# Side-chain replacements in a minibinder against biotin carboxyl carrier protein

The target is the biotin carboxyl carrier protein of acetyl-CoA carboxylase from an unclassified Candidatus Omnitrophota organism.

Target sequence: MNIKEIKEVINLMNDNGLTEIELEKDGLKIRLVKGREGMIETSVLDRGAEKAIPASSVRQMQSEQAAALVKSKNLEIKSPMVGTFYASPSPDAPPFVKVGDNVALGQVVCIIEAMKLMNEIKSEIKGKVAAVLVENADPVEFSQTLFLVEPV

Starting binder: SPSIKEQLLKLIEETEKIMKEVGIDEETMKSLEETKKEAEEKPEEELNEAMEGFRDDAEAFIAFLKEKGDPESLEEARKLQMKRAFLFYRYNQ

Predicted starting complex, target first:
Amino acid sequence: MNIKEIKEVINLMNDNGLTEIELEKDGLKIRLVKGREGMIETSVLDRGAEKAIPASSVRQMQSEQAAALVKSKNLEIKSPMVGTFYASPSPDAPPFVKVGDNVALGQVVCIIEAMKLMNEIKSEIKGKVAAVLVENADPVEFSQTLFLVEPV
Amino acid sequence: SPSIKEQLLKLIEETEKIMKEVGIDEETMKSLEETKKEAEEKPEEELNEAMEGFRDDAEAFIAFLKEKGDPESLEEARKLQMKRAFLFYRYNQ
Repeated sequence: MNIKEIKEVINLMNDNGLTEIELEKDGLKIRLVKGREGMIETSVLDRGAEKAIPASSVRQMQSEQAAALVKSKNLEIKSPMVGTFYASPSPDAPPFVKVGDNVALGQVVCIIEAMKLMNEIKSEIKGKVAAVLVENADPVEFSQTLFLVEPV
Repeated sequence: SPSIKEQLLKLIEETEKIMKEVGIDEETMKSLEETKKEAEEKPEEELNEAMEGFRDDAEAFIAFLKEKGDPESLEEARKLQMKRAFLFYRYNQ
């Protein structure tokens, strides 16, 4: 397992609130344990040298900011269909909306391509875009959250 | 801005280039070459068959690139998928 794969697992732990995950590949066993208070100890025990880095409030604050956005009672704009997400009206154009923009009722915020049709998705919510949770060409499912919107 | 025909032909040429770089065989590329010829011969208002032929070839190649799965192939698949989608969006306006 390479370092990039390990970083992806750490990101999944943070995104899903996991405190411990154990991986085994080709006889190599790697255990990732999220310390108390959100400190990540990457114990690379394959070589016996480990040292917990003292808790850094910077990483903890970044994780808390993401959780606060979810807990701030933001409203969600969800996909009405299974398809492919596009953030902009053309490959060379800027996105319909970006984080920090105000969106109005009925404003087009993205396109979902489904069944060979390009469907403009209009906001049913008025507010300020707090997050964009999908990227261009990402597959999306029915009711998958696309945007978080702070109501005004 | 370029016409639908110009955009289609440019995207076909870009797709052929990437296919050659990743080693797609000439038999598989033959369908795309036929589509290119049809697009060159037809007027703008008669592009339906060329557009559908390209869609089929592009979707198959995008799937191939996604299955190949390395970062460069995934980025090429994403770019091609977006360009194909918006060409068709414009065509169907």

All structures and binding outcomes described here come from computation rather than experiment.

## Helices 3 and 4 opposite target K116 and M118

The predicted effect of R55→Y + F86→M is to strengthen binding. On binder helix 3, R55 places a positive charge beside target K116, whereas tyrosine packs against K116 and E113 and hydrogen-bonds to the latter. On helix 4, methionine keeps the phenylalanine's contacts with target Y86, P89, S90 and I111 but gives up S88, P91 and M118. Relief of charge repulsion may contribute, although the two effects cannot be separated. This mutant becomes the parent.

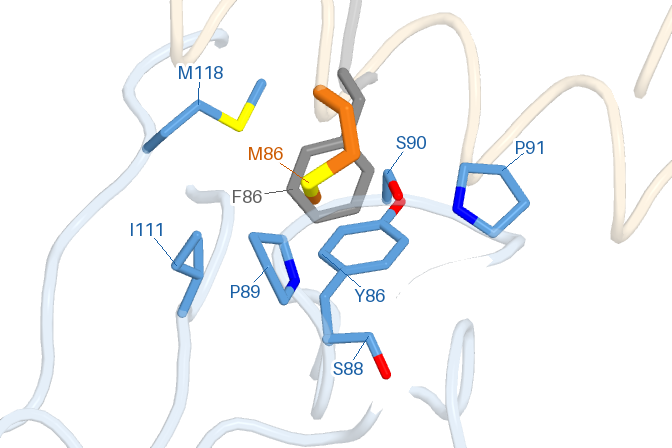
F86→M near target Y86, P89, S90 and I111, with the old side chain gray, the new one orange and target residues blue. Throughout, dashed lines are the polar contacts of just the one model drawn; the text counts only contacts that most of the models share.

Calculations indicate that F88→E, on helix 4, disfavors complex formation. The phenylalanine rests against target M118, while glutamate finds no stable partner, probably because a carboxylate suits that nonpolar side chain poorly. The binder also shifts, separating its Y55 from target E113.

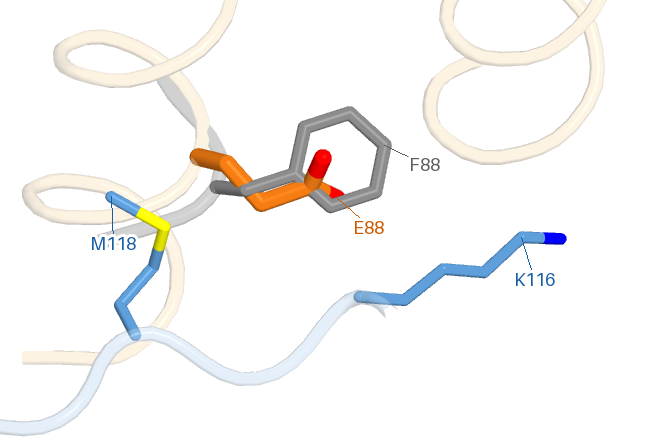
F88→E with target K116 and M118.

The Y55→A replacement reduces predicted affinity. Alanine still touches target K116 but loses the packing and hydrogen bond with E113, and the salt bridge from binder E52 to K116 disappears. This suggests that the tyrosine supplies useful contacts beyond simply removing a positive charge.

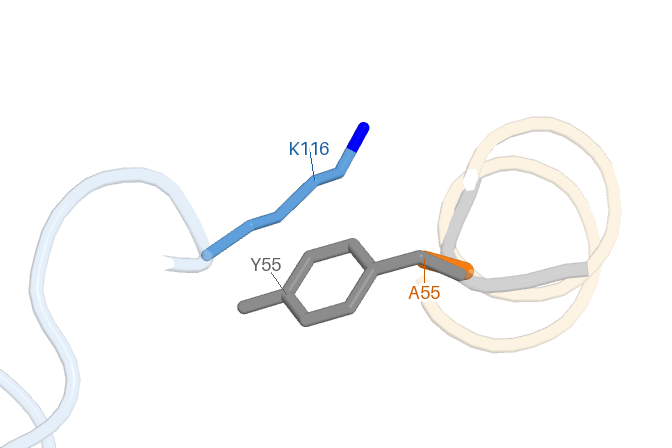
Y55→A beside target K116, with the old binder laid onto the new pose.

Should E52→W be made on helix 3, recognition of the target is expected to remain about the same. Tryptophan trades the salt bridge with target K116 for packing against that lysine. Either the new contact compensates or the ion pair contributes little. The parent is retained.

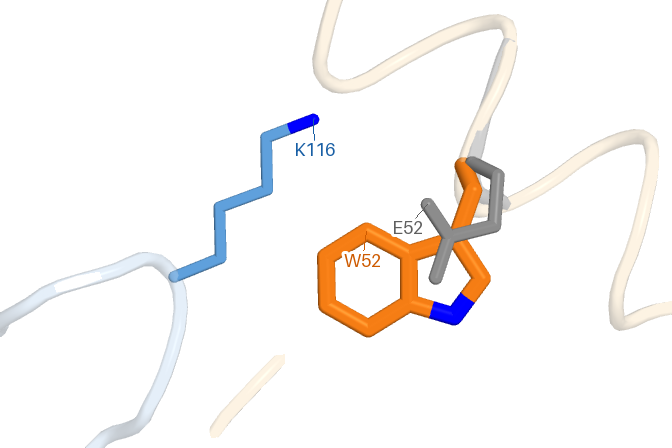
E52→W beside target K116, with the old binder superposed on the new pose.

When E52→R + Y89→M is introduced, predicted binding declines sharply, and no reliable arrangement of the complex emerges. In the parent, E52 pairs with target K116, and Y89 on helix 4 packs against target I111, M118 and E120 and hydrogen-bonds to E120. Arginine might repel K116, and methionine lacks the tyrosine hydroxyl, but either replacement or both could be responsible.

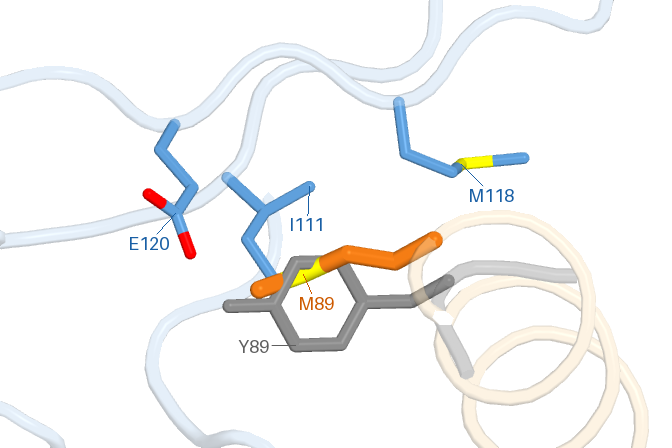
Y89→M with target I111, M118 and E120.

## The surface around target Y86 and A137

The mutant containing Q81→M is predicted to bind more tightly. On helix 4, glutamine touches only target A137, whereas methionine also reaches the ring of target Y86. A flexible, nonpolar side chain plausibly suits these neighbors better than an amide does. The replacement is carried forward.

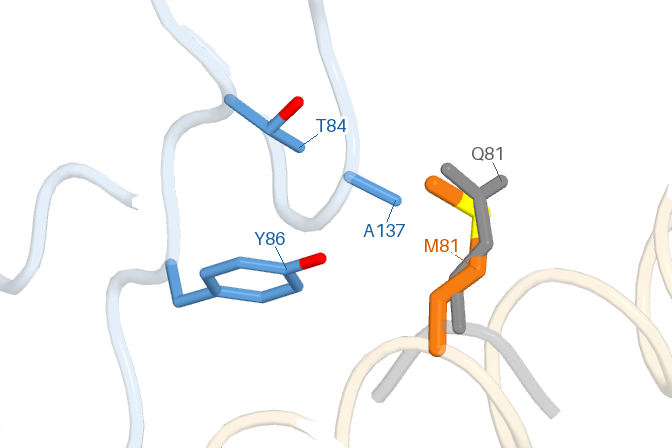
Q81→M among target T84, Y86 and A137.

The computed effect of M81→E + M86→F is to weaken binding greatly. The parent's M81 packs against target Y86 and A137, and its M86 against target P89 and I111. The mutant cannot be placed on the target with confidence, so its contacts are unknown. A charge at a nonpolar site and a rigid ring in place of methionine are both possible causes.

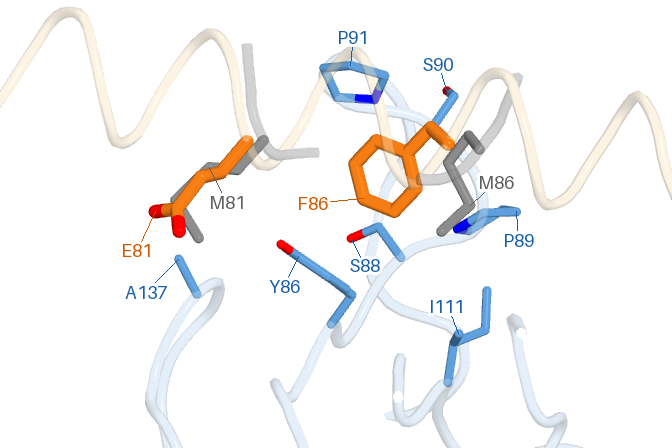
M81→E + M86→F with target Y86, P89, I111 and A137.

Calculations indicate that E59→Q, on helix 3, strongly favors complex formation. Glutamate has no persistent partner, but glutamine hydrogen-bonds to the backbone of target A137. The amide can donate a hydrogen bond and carries no charge, which may matter near the acidic target D138.

The binder also repositions. Its Y55 leaves target E113 to pack against and hydrogen-bond with target T84, its K66 gains a salt bridge to D138, and its E52 loses the one to K116. The gain probably reflects this whole arrangement, and the mutant becomes the parent.

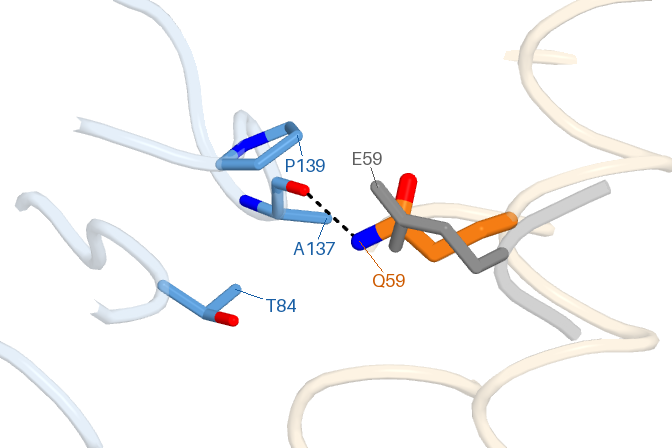
E59→Q near target T84, A137 and P139, with the old binder laid onto the new pose.

## The target's P89–P91 loop and the K116–M118 region

The E52→Q + M86→F pair greatly reduces predicted affinity. Binder position 52 only grazes target K116 with either side chain, while phenylalanine adds target P89 to the methionine's contacts with S90 and P91. However, the binder moves, breaking the hydrogen bonds from its Y55 to target T84 and from its Q59 to target A137. Those losses may outweigh the added packing, though neither replacement is tested alone.

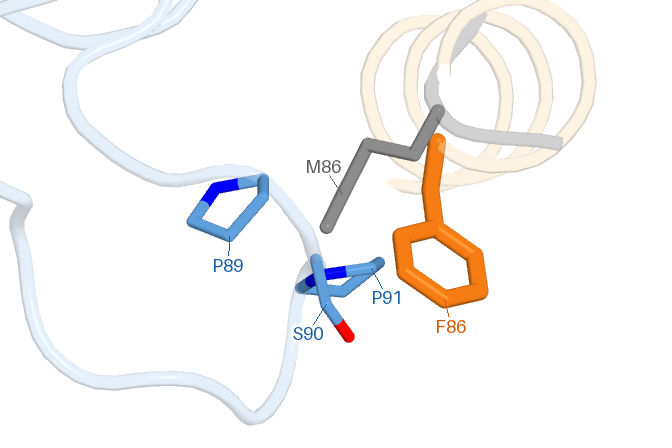
M86→F against target P89, S90 and P91, with the old binder superposed on the new pose.

Should M86→V be made, recognition is expected to deteriorate. Methionine lies against target S90 and P91, whereas valine makes only a glancing contact with P89. The short, branched side chain seems unable to reach the loop as well, and valine is also less favorable in a helix.

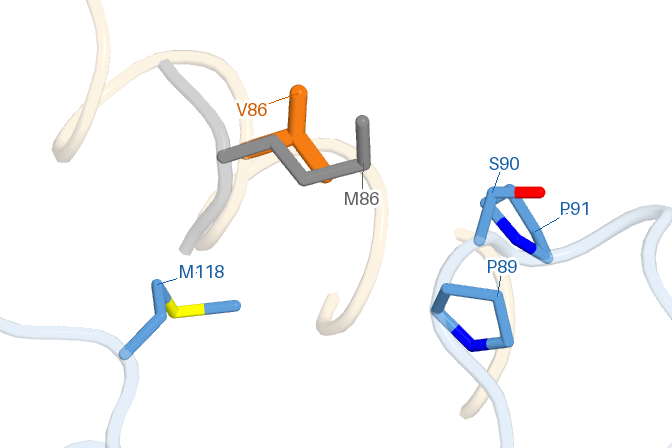
M86→V near target P89, S90, P91 and M118.

When F88→Y is introduced, modelled binding declines steeply. The parent's phenylalanine now rests on target K116, but tyrosine lies against M118 in a shifted complex. Binder Y55 returns from target T84 to E113, and binder Q59 releases A137. Although the only addition is a hydroxyl, it appears to be incompatible with the parent's placement.

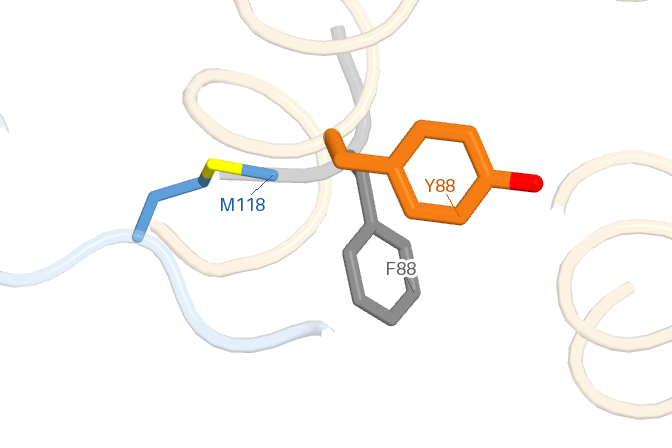
F88→Y beside target M118, with the old binder laid onto the new pose.

## The interface margins and charged contacts

The mutant containing K68→Y is predicted to bind about as tightly as the parent. Neither side chain at this helix 3 position makes lasting contact with the target, which probably explains the tolerance. Binder M86 loses contact with target S90 at no evident cost. The replacement is not kept.

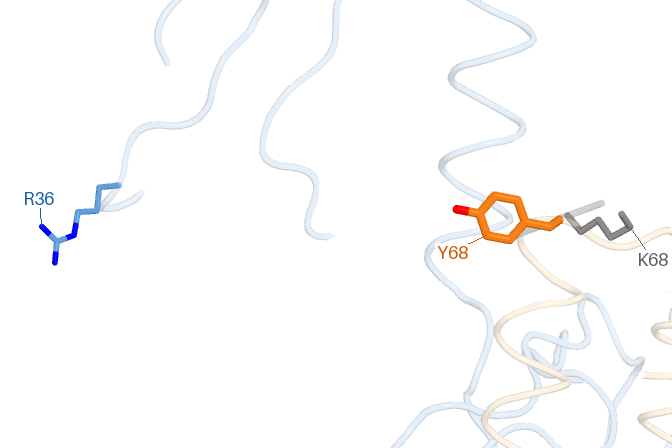
K68→Y with target R36.

The predicted effect of K66→H + F88→W is to weaken binding substantially. Histidine, shorter than lysine and mostly uncharged, loses the salt bridge to target D138. Tryptophan packs against target M118 and hydrogen-bonds to the K116 backbone, replacing the phenylalanine's packing on K116. The binder again slips, losing the Y55 and Q59 hydrogen bonds to target T84 and A137, but the share of each replacement is unresolved.

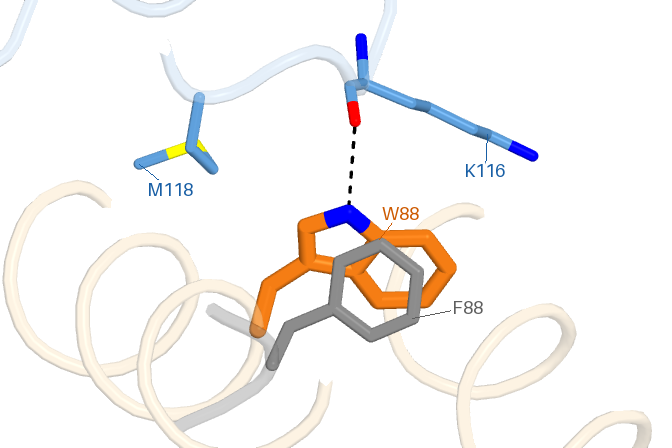
F88→W with target K116 and M118, with the old binder superposed on the new pose.

Calculations indicate that K79→Y, on helix 4, strongly disfavors complex formation. Tyrosine keeps the lysine's contact with target P91 and adds packing and a hydrogen bond with D92. Elsewhere, binder Y55, M81 and M82 lose packing against target T84, Y86 and S90, respectively. The local gain may therefore come at the expense of the central fit.

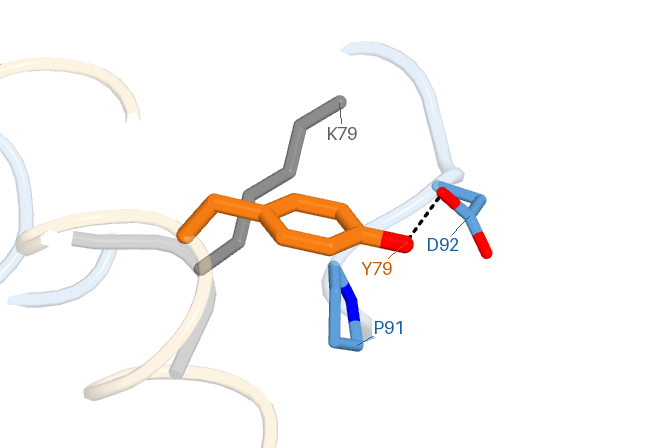
K79→Y beside target P91 and D92.

The R84→S replacement on helix 4 markedly reduces computed affinity. Arginine forms a salt bridge with target E113, while serine, short and neutral, has no steady partner. Binder Q59 also switches from target A137 to T84, and binder M81 loses target Y86. The ion pair thus seems to help hold neighboring contacts in place.

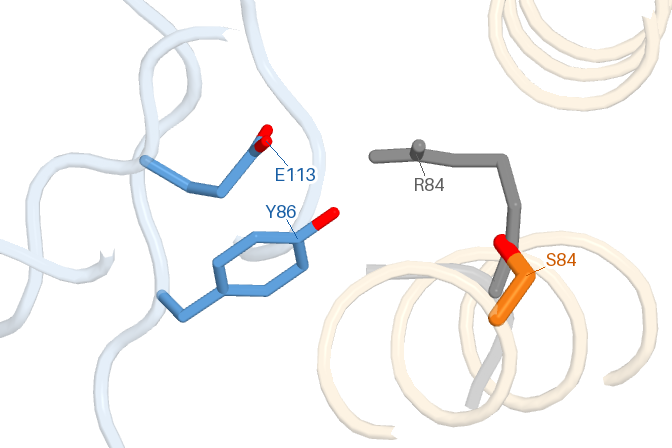
R84→S with target Y86 and E113.

Should K66→R be made, recognition is predicted to deteriorate severely. Despite keeping the charge, arginine loses the salt bridge to target D138 and only brushes target T42, V44 and A137. The binder shifts, and its Y55 and Q59 abandon target T84 and A137. Side-chain geometry appears to matter here as well as charge.

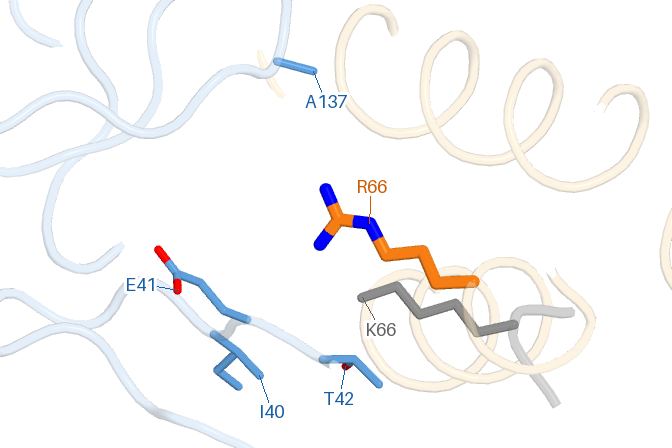
K66→R near target I40, E41, T42 and A137, with the old binder laid onto the new pose.

## The target's E135–D138 segment

When E67→K + R78→Q is introduced, predicted binding declines. Position 67 on helix 3 has no stable target contact before or after. On helix 4, glutamine preserves the arginine's packing and backbone hydrogen bond with target N136 but loses its salt bridges to E135 and D138. That loss is the likelier cause, although the charge reversal at 67 may contribute.

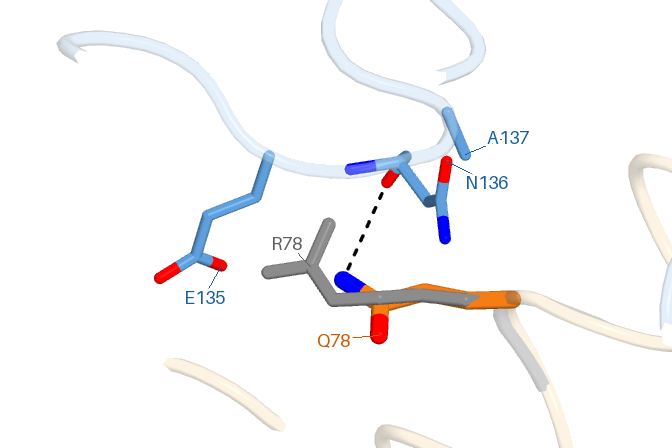
R78→Q with target E135, N136 and A137, with the old binder superposed on the new pose.

The mutant containing R78→Y is predicted to bind much more loosely. Tyrosine packs against target Y86 and N136 but forfeits both salt bridges and the backbone hydrogen bond. The larger penalty than in the glutamine-containing mutant is consistent with both the charge and the hydrogen bond being useful.

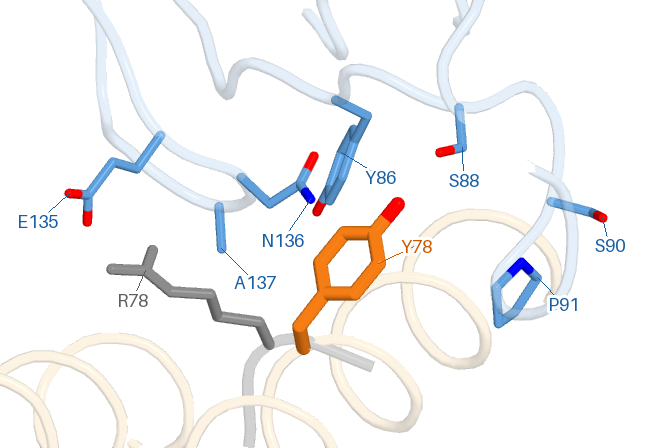
R78→Y among target Y86, E135, N136 and A137.

## The resulting interface

The best design carries R55→Y + E59→Q + Q81→M + F86→M. It is predicted to bind far better than the starting binder, and its interface is modelled with confidence.

Final binder: SPSIKEQLLKLIEETEKIMKEVGIDEETMKSLEETKKEAEEKPEEELNEAMEGFYDDAQAFIAFLKEKGDPESLEEARKLMMKRAMLFYRYNQ

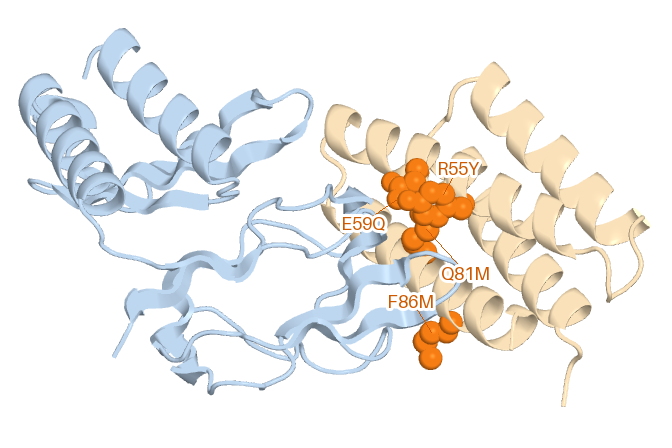
The whole final complex, with the target pale blue, the binder pale orange and side chains that differ from the start shown as orange spheres.

The predictions favor a nonpolar center on binder helix 4. M81 covers target Y86 and A137, and F88 rests against target K116. M86 reaches target S90 and P91 and is preferred to valine, although its advantage over phenylalanine is never isolated. Binder M82, A85 and Y89 complete the packing around target Y86, the proline-containing loop and M118, but are not individually tested.

Around this center, the predictions favor specific polar partners. On helix 3, these are tyrosine at 55 for target T84, a neutral amide at 59 for the A137 backbone, and lysine at 66 for D138. On helix 4, they are arginine at 78 for target E135, N136 and D138, and arginine at 84 for E113. Binder position 68 tolerates tyrosine, and position 52 tolerates tryptophan in the earlier pose.

The calculations argue against removing these positive charges, exchanging K66 for arginine, shortening Y55 or M86, putting glutamate or tyrosine at 88, or putting tyrosine at 79. Extra local contacts do not ensure better predicted binding, and many of the largest losses coincide with binder Y55 and Q59 leaving target T84 and A137.